User: An aspartate sits beside a phenylalanine in a helix of my target, a bacterial MoaD/ThiS family protein. How does this nanobody meet that site?

Target sequence: MITIDLKLFVTLSKYLPEDGGCLEIQKGTTVENLILDFGIPLDLVKLIFINGKKEDLGYQLDHNDRVGLFPPVGGG

Starting nanobody: EVQLLESGGGEVQPGGSLRLSCAASGFTISDTAMSWYRQAPGKQREWVSTIDIVGRPNYAESVKGRFTISRDNAKNTLYLQMSSLRAEDTAVYYCATYYAPDGNPVKGTLRRYWGQGTLVTVKP

A model of the two together, with the target as the first chain:
């Protein structure tokens, strides 16, 4: 098991029962796995940041990763 | 105390059907996303399906059209209806959720809870 810090931004924040935070996950879990675990439609996740760096759905999470998920950039 | 208990596993012929149940206690299943995973011998545990807090299902490509996830909020029970079973579906099936277990759940402190698993064997 590993621990990561997950934050869901803007409209994505409603997909967690809490505001996000620390999650215990199985080693080898990808960002896509996390999105699917919470029932988030994949097309609603536009940007993935891991420790401040842009990554893809296939990124395998490591212990203490800080994960930020962002929806499509809206006009506004 | 959060607990998840799977049942309904067994032996089945190819093309057969089984319905798995996951009885939850210590929390209300409609407050969180609920998932099924499976682990075949010698392989890593893999995601099968998730039902979100509003009841929308998602499935792994390998099971789409054959498996249906559902829940009964009154019974606090998650289900997986499996049909058209194949030998590659043989695995121990687990239900899982993320939940904050302490007596005063702290925002952002979620832990993964697993059931003990139920074995599904699809015989050749």
């Amino acid at each position: 098991m590993i621990t990561i810090d997950l934050k869901l931004f803007v409209t994505l924040s409603k997909y967690l029962p809490e505001d996000g935070g620390c999650l215990e996950i199985q080693k080898g879990t990808t960002v896509e796995n996390l999105i699917l675990d919470f029932g988030i439609p994949l097309d609603l996740v536009k940007l993935i940041f891991i420790n401040g760096k842009k990554e893809d759905l296939g990124y395998q999470l490591d212990h203490n990763d800080r994960v930020g998920l962002f929806p499509p950039v809206g006009g506004g | 105390e959060v607990q998840l208990l799977e049942s309904g596993g067994g032996e089945v012929q190819p093309g057969g059907s089984l319905r798995l149940s996951c009885a939850a206690s210590g929390f209300t299943i409609s407050d969180t996303a609920m998932s099924w995973y499976r682990q075949a011998p010698g392989k890593q545990r893999e995601w099968v399906s998730t039902i979100d807090i509003v009841g929308r299902p998602n499935y792994a490509e390998s099971v789409k059209g054959r498996f249906t996830i559902s829940r009964d909020n009154a019974k606090n029970t998650l289900y997986l209806q499996m049909s058209s079973l194949r030998a590659e579906d043989t695995a121990v099936y687990y239900c899982a959720t993320y939940y904050a277990p302490d007596g005063n759940p702290v925002k952002g402190t979620l832990r993964r809870y697993w059931g003990q698993g139920t074995l599904v064997t699809v015989k050749p």

Model: Every structure and binding outcome here comes from prediction, with nothing measured. The aspartate, target D37, takes a hydrogen bond from binder Y37 and a salt bridge from binder R112. Its neighbor F38 lies against binder A33 and Y98, while CDR3 runs along a target strand. Numbering is sequential along each chain, with no antibody scheme. Each variant is compared with the template, meaning the best design so far.

User: Does the replacement L110W, in CDR3, weaken or strengthen binding?

Model: Neither; predicted binding is steady, and the template keeps leucine. Both residues form backbone hydrogen bonds with target C22 and E24 and rest against L23. Tryptophan also reaches target L16 and P17 to no clear benefit, which suggests that the backbone pairing matters more than added bulk.

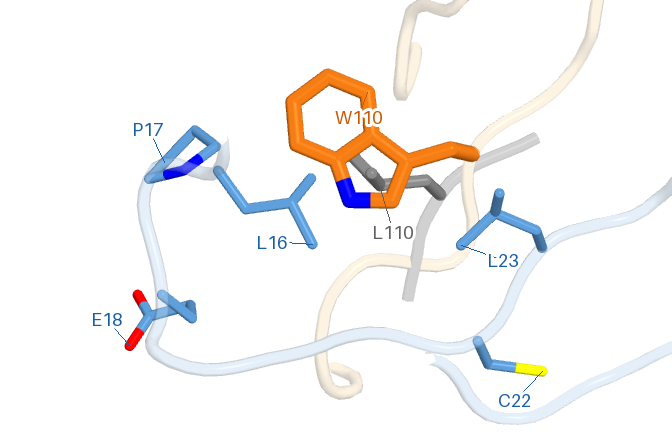
L110W near target L16, P17, C22 and L23, with the old side chain gray, the new one orange and target residues blue. Here and below, any dashes link polar atoms that lie close in one sampled model; the discussion ignores those that don't recur across predictions.

User: Does R112K, further along CDR3, reduce affinity?

Model: No, it leaves predicted affinity about as is, so arginine stays. Lysine forms the same salt bridge with target D37, and either positive side chain seems to serve.

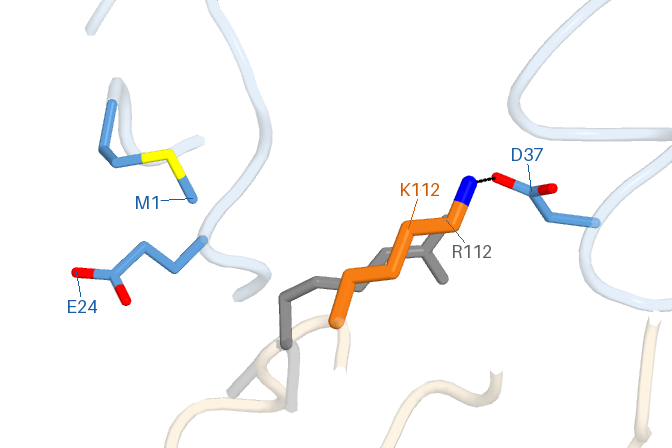
R112K with target M1, E24 and D37.

User: Would K107R in CDR3 be worth keeping?

Model: Not especially; modelled binding barely changes, and it is not adopted. Lysine only grazes target E18, and arginine finds no lasting partner. A nearby acidic residue does not guarantee a salt bridge.

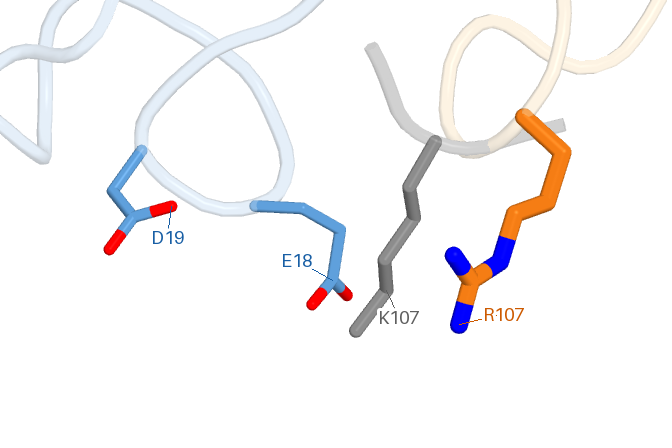
K107R with target E18 and D19.

User: Does T50V, in CDR2, weaken or strengthen binding?

Model: It weakens predicted binding. Threonine hydrogen-bonds to the backbone of target L36 and lies against G39, whereas the valine variant cannot be placed reliably. Valine has nearly the same shape but a methyl in place of the hydroxyl, so losing that bond is the likely cost.

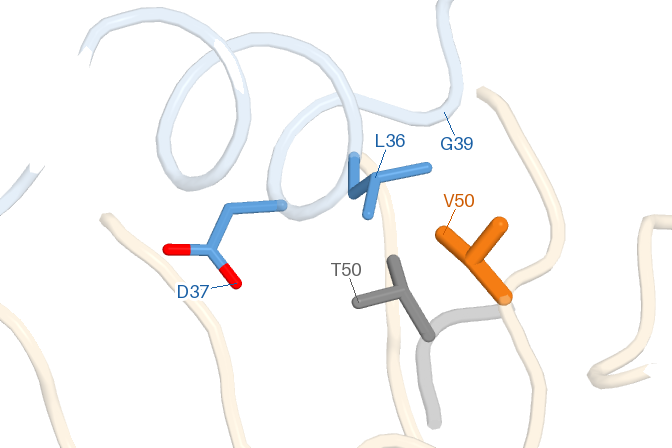
T50V with target L36, D37 and G39.

User: Does S35K, in CDR1, reduce affinity?

Model: Yes, it reduces the expected affinity. Serine just brushes target D37, and with lysine the binding arrangement becomes uncertain. Although a positive charge might complement that aspartate, there is probably too little room for so long a side chain.

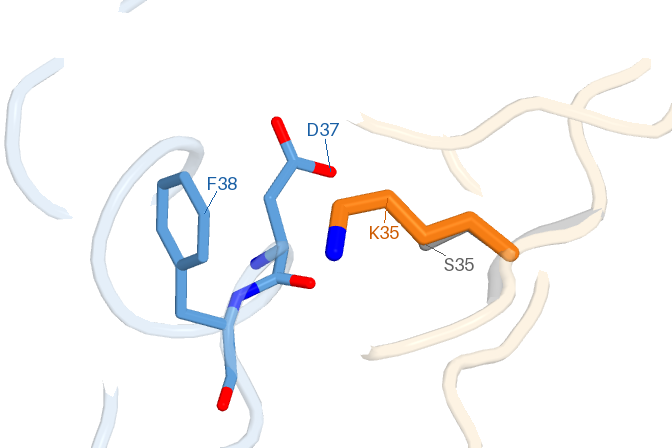
S35K with target D37 and F38, the variant laid onto the earlier design's pose.

User: Would Y98V in CDR3 be worth adopting?

Model: No, computed binding declines. Tyrosine spreads across target L23, I25, D37 and F38, a largely hydrophobic patch. The variant has no dependable pose, plausibly because valine, though hydrophobic, is too short to cover that surface.

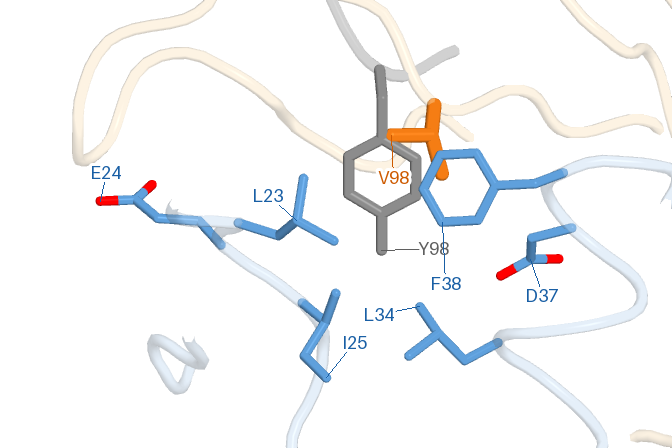
Y98V with target L23, I25, D37 and F38.

User: Is binding weaker or stronger with A33Y in CDR1?

Model: It is predicted to be weaker. Alanine's methyl group sits against target F38, and the tyrosine variant has no clear placement. A large ring probably crowds a spot where the two proteins already come close.

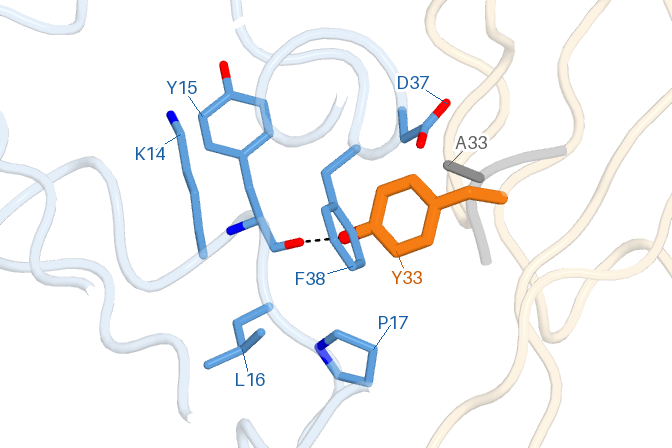
A33Y with target Y15, D37 and F38.

User: Does A33V at the same position reduce affinity?

Model: Yes, predicted affinity falls, and alanine stays. Its contact with target F38 again gives way to an uncertain complex. Since even valine is disfavored, the space there appears very tight.

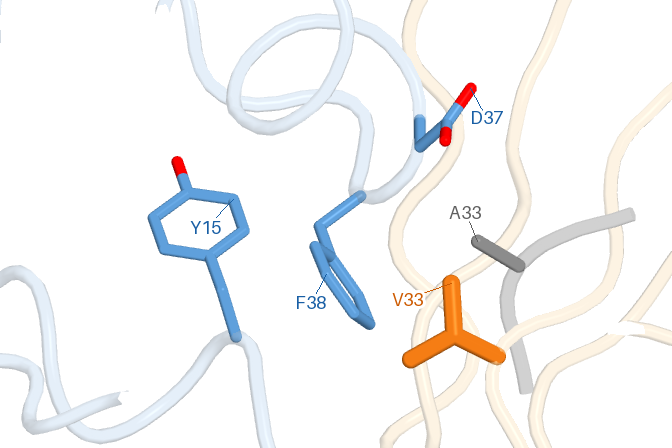
A33V with target Y15, D37 and F38.

User: If R112P were adopted in CDR3, would it be worth keeping?

Model: No, modelled binding declines. Arginine pairs with target D37, while the proline variant yields no trustworthy arrangement. Given that lysine is tolerated, the missing positive charge is a likely cause, though proline may also distort the backbone.

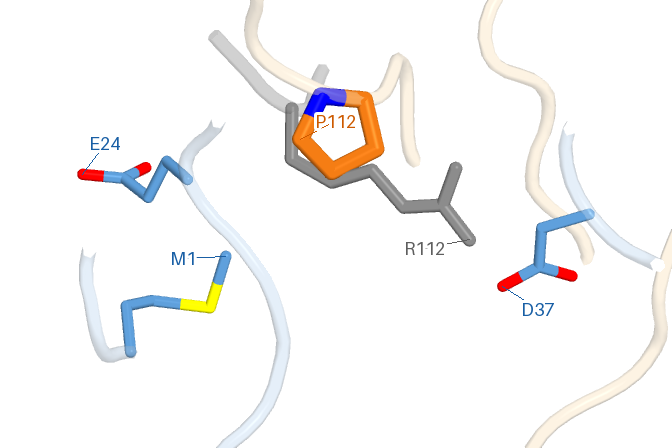
R112P with target M1, E24 and D37.

User: Does Y98T in CDR3 weaken or strengthen binding?

Model: It weakens binding in the prediction. The ring's packing across target L23, I25, D37 and F38 is replaced by a poorly defined interface. Polar threonine and nonpolar valine both fall short, pointing to the ring's size and shape as what matters.

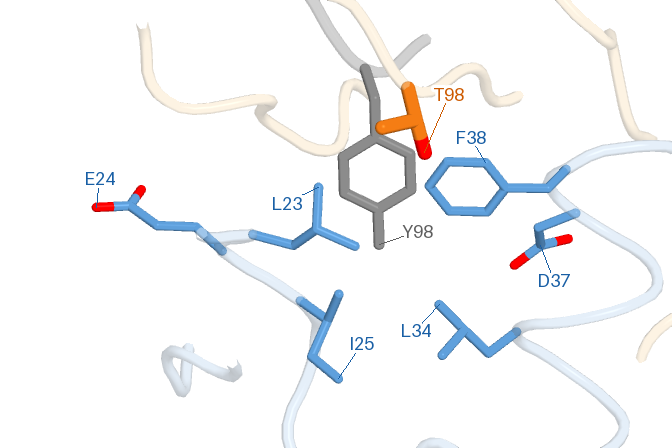
Y98T with target L23, I25, D37 and F38.

User: Does T109G, also in CDR3, reduce affinity?

Model: Yes, computed affinity drops, so the starting design remains the template. Threonine only skims target C22, yet the glycine variant has no settled placement. That light contact hardly explains the result. Glycine may loosen the backbone just before binder L110 pairs with the target strand.

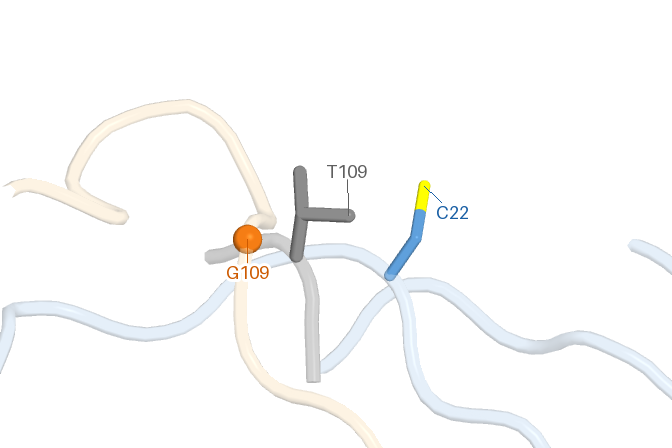
T109G with target C22.

User: Would V106P in CDR3 be worth keeping?

Model: Yes, predicted binding improves, and this variant becomes the template. Neither valine nor proline holds a steady contact with the target, but binder N104 now meets target E18, and binder P105 meets target G21. Proline restricts the backbone, so it may help by shaping the loop around it.

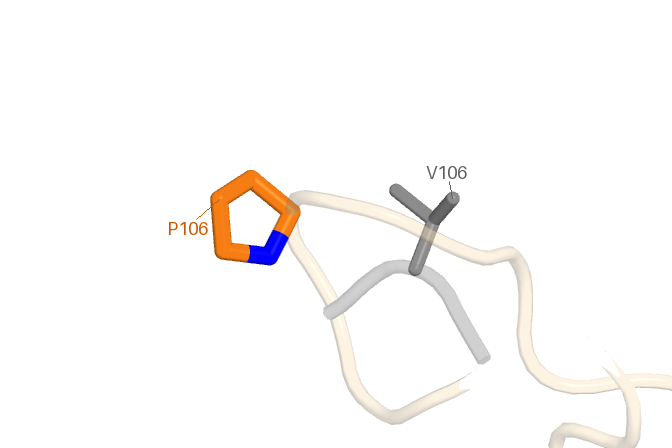
V106P, with the old binder laid onto the new pose and no target residue close enough to draw.

User: On that template, does D52R in CDR2 weaken or strengthen binding?

Model: It weakens the expected binding. Aspartate rests against target Y15, and with arginine the complex is no longer well defined. Arginine may be too bulky here, and its charge may be unwelcome near target K14 and binder R56.

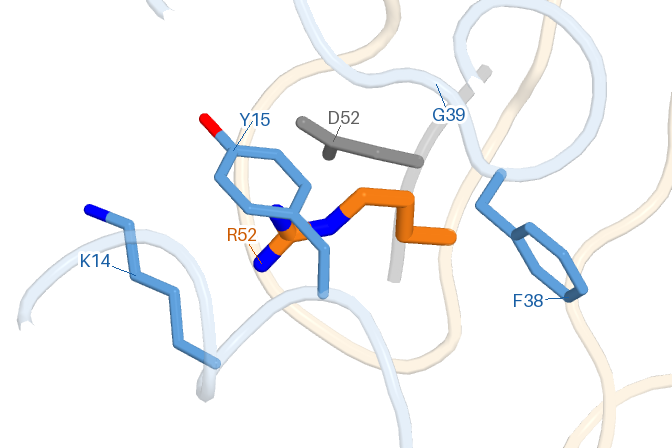
D52R with target K14, Y15, F38 and G39.

User: Does Y98T reduce affinity now that the binder carries P106?

Model: Yes, it reduces predicted affinity sharply. Tyrosine still covers target L23, I25, D37 and F38 in the template, and the threonine variant again lacks a reliable pose. The proline elsewhere in CDR3 evidently cannot make up for the ring.

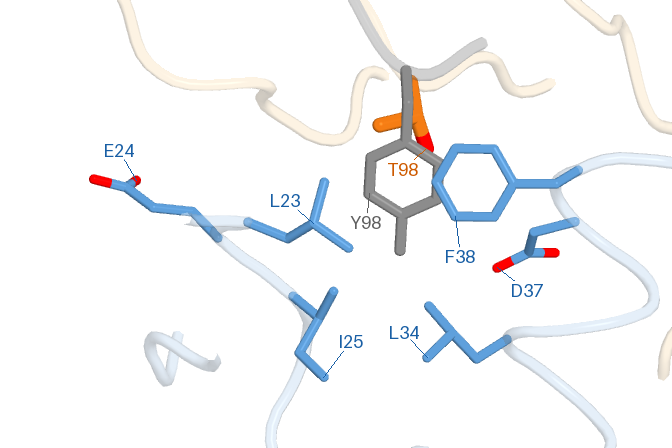
Y98T with target L23, I25, L34, D37 and F38.

User: Would S35H in CDR1 be worth adopting?

Model: No, computed binding declines steeply. In this template, serine hydrogen-bonds to the backbone of target D37, while the histidine variant cannot be positioned with confidence. Histidine and lysine are both much larger than serine, so crowding would account for both results.

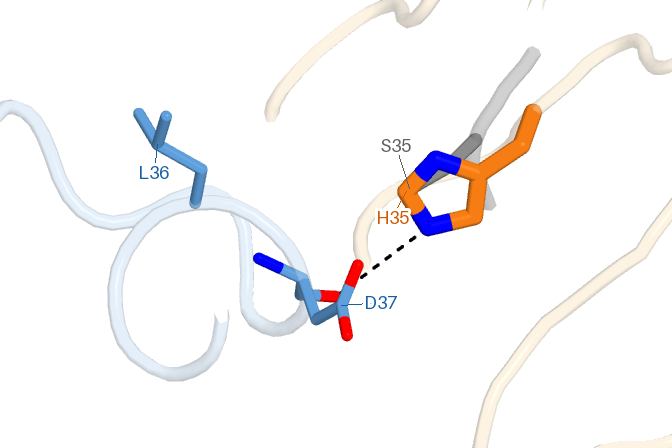
S35H with target L36 and D37.

User: Does N104H, in CDR3, weaken or strengthen binding?

Model: Neither; modelled binding holds about level, and asparagine stays. It lies against target E18, whereas histidine makes no consistent contact. That particular interaction therefore seems to contribute little.

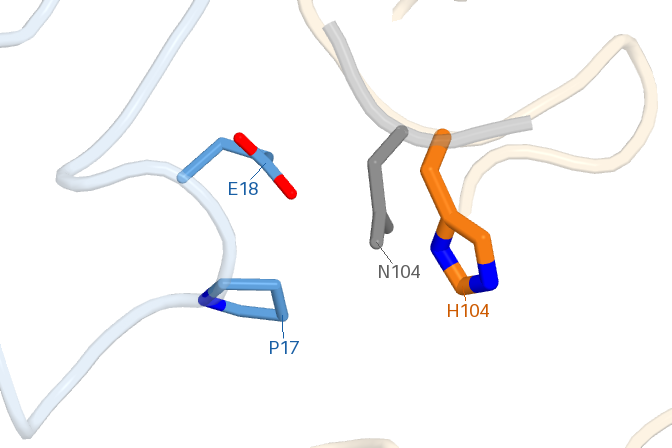
N104H with target P17 and E18.

User: Does N58L, in CDR2, reduce affinity?

Model: No, it raises predicted affinity greatly, and it joins V106P in the template. Asparagine hydrogen-bonds to the backbone of target G39, while leucine packs against both G39 and P41. A nonpolar side chain probably suits this glycine and proline surface better, and it costs less to strip of water.

Other contacts shift too. Binder P106 reaches target E18, binder S35 loses its bond to target D37, and binder N104 and P105 leave target E18 and G21. The gain comes despite those losses.

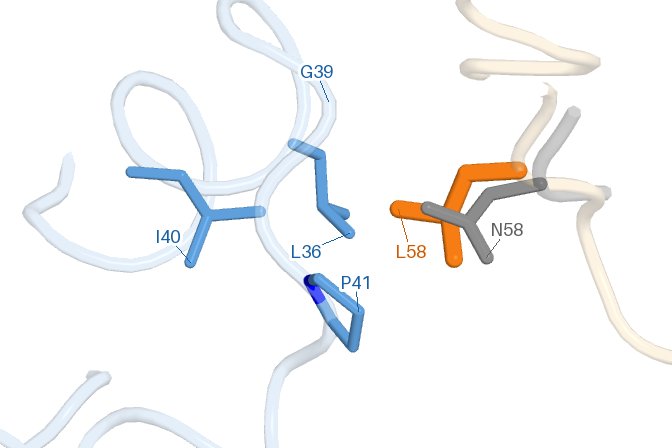
N58L with target L36, G39, I40 and P41.

User: If D52S were adopted in CDR2, would it be worth keeping?

Model: Yes, predicted binding improves, and the replacement is carried forward. Serine keeps aspartate's contact with target Y15 and adds G39. Binder I53 now meets target P17 and binder V54 meets target K14, while binder R56 no longer holds its positive charge close to that lysine. Binder P106 loses its contact with target E18.

Arginine also removes the negative charge at this position and fares worse, so serine's small size is probably part of the benefit, letting CDR2 settle closer.

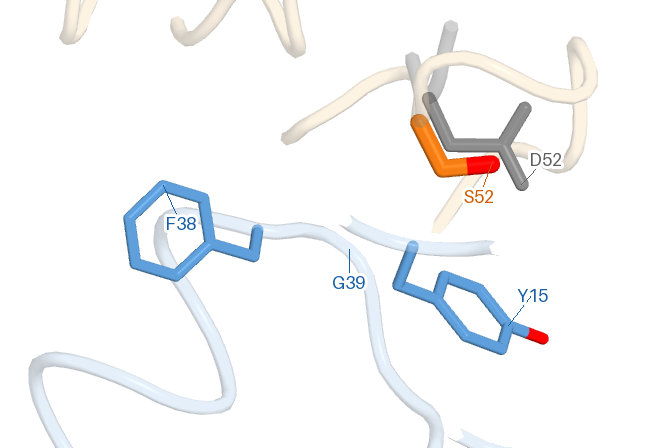
D52S with target Y15, F38 and G39.

User: Which design ranks highest overall?

Model: The one combining V106P, N58L and D52S. Its predicted binding is far better than the starting design's, and its interface is modelled with confidence, though whether it really binds is unknown.

Its sequence: EVQLLESGGGEVQPGGSLRLSCAASGFTISDTAMSWYRQAPGKQREWVSTISIVGRPLYAESVKGRFTISRDNAKNTLYLQMSSLRAEDTAVYYCATYYAPDGNPPKGTLRRYWGQGTLVTVKP

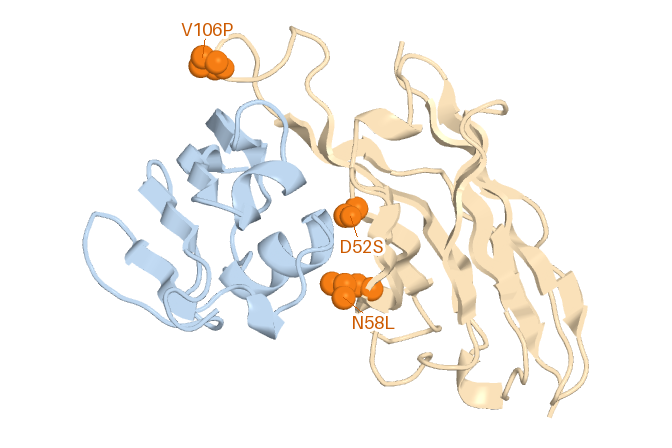
The whole final complex, with the target pale blue, the binder pale orange and the side chains that differ from the start as orange spheres.

User: What does this target want from a binder?

Model: The predictions favor a close fit around target D37 and F38. On the binder, that means a broad aromatic ring at 98, a tiny side chain at 33, a small one at 35 and a positive charge, arginine or lysine, at 112. A hydroxyl at binder position 50 supplies a hydrogen bond to the backbone of target L36. Framework residues Y37 and W47 also meet this helix, though no variant tests them.

In CDR2, the predictions prefer a small, neutral serine at 52 against target Y15 and G39, and a hydrophobic leucine at 58 against target G39 and P41. In CDR3, they favor proline at 106 and keeping threonine at 109, next to the backbone pairing of binder L110 with target C22 and E24. The replacements tried at binder positions 104, 107 and 110 make little difference.

For predicted binding, the changes to avoid in the binder are added bulk at 33, 35 or 52, a short side chain at 98, loss of the hydroxyl at 50, glycine at 109 and proline at 112.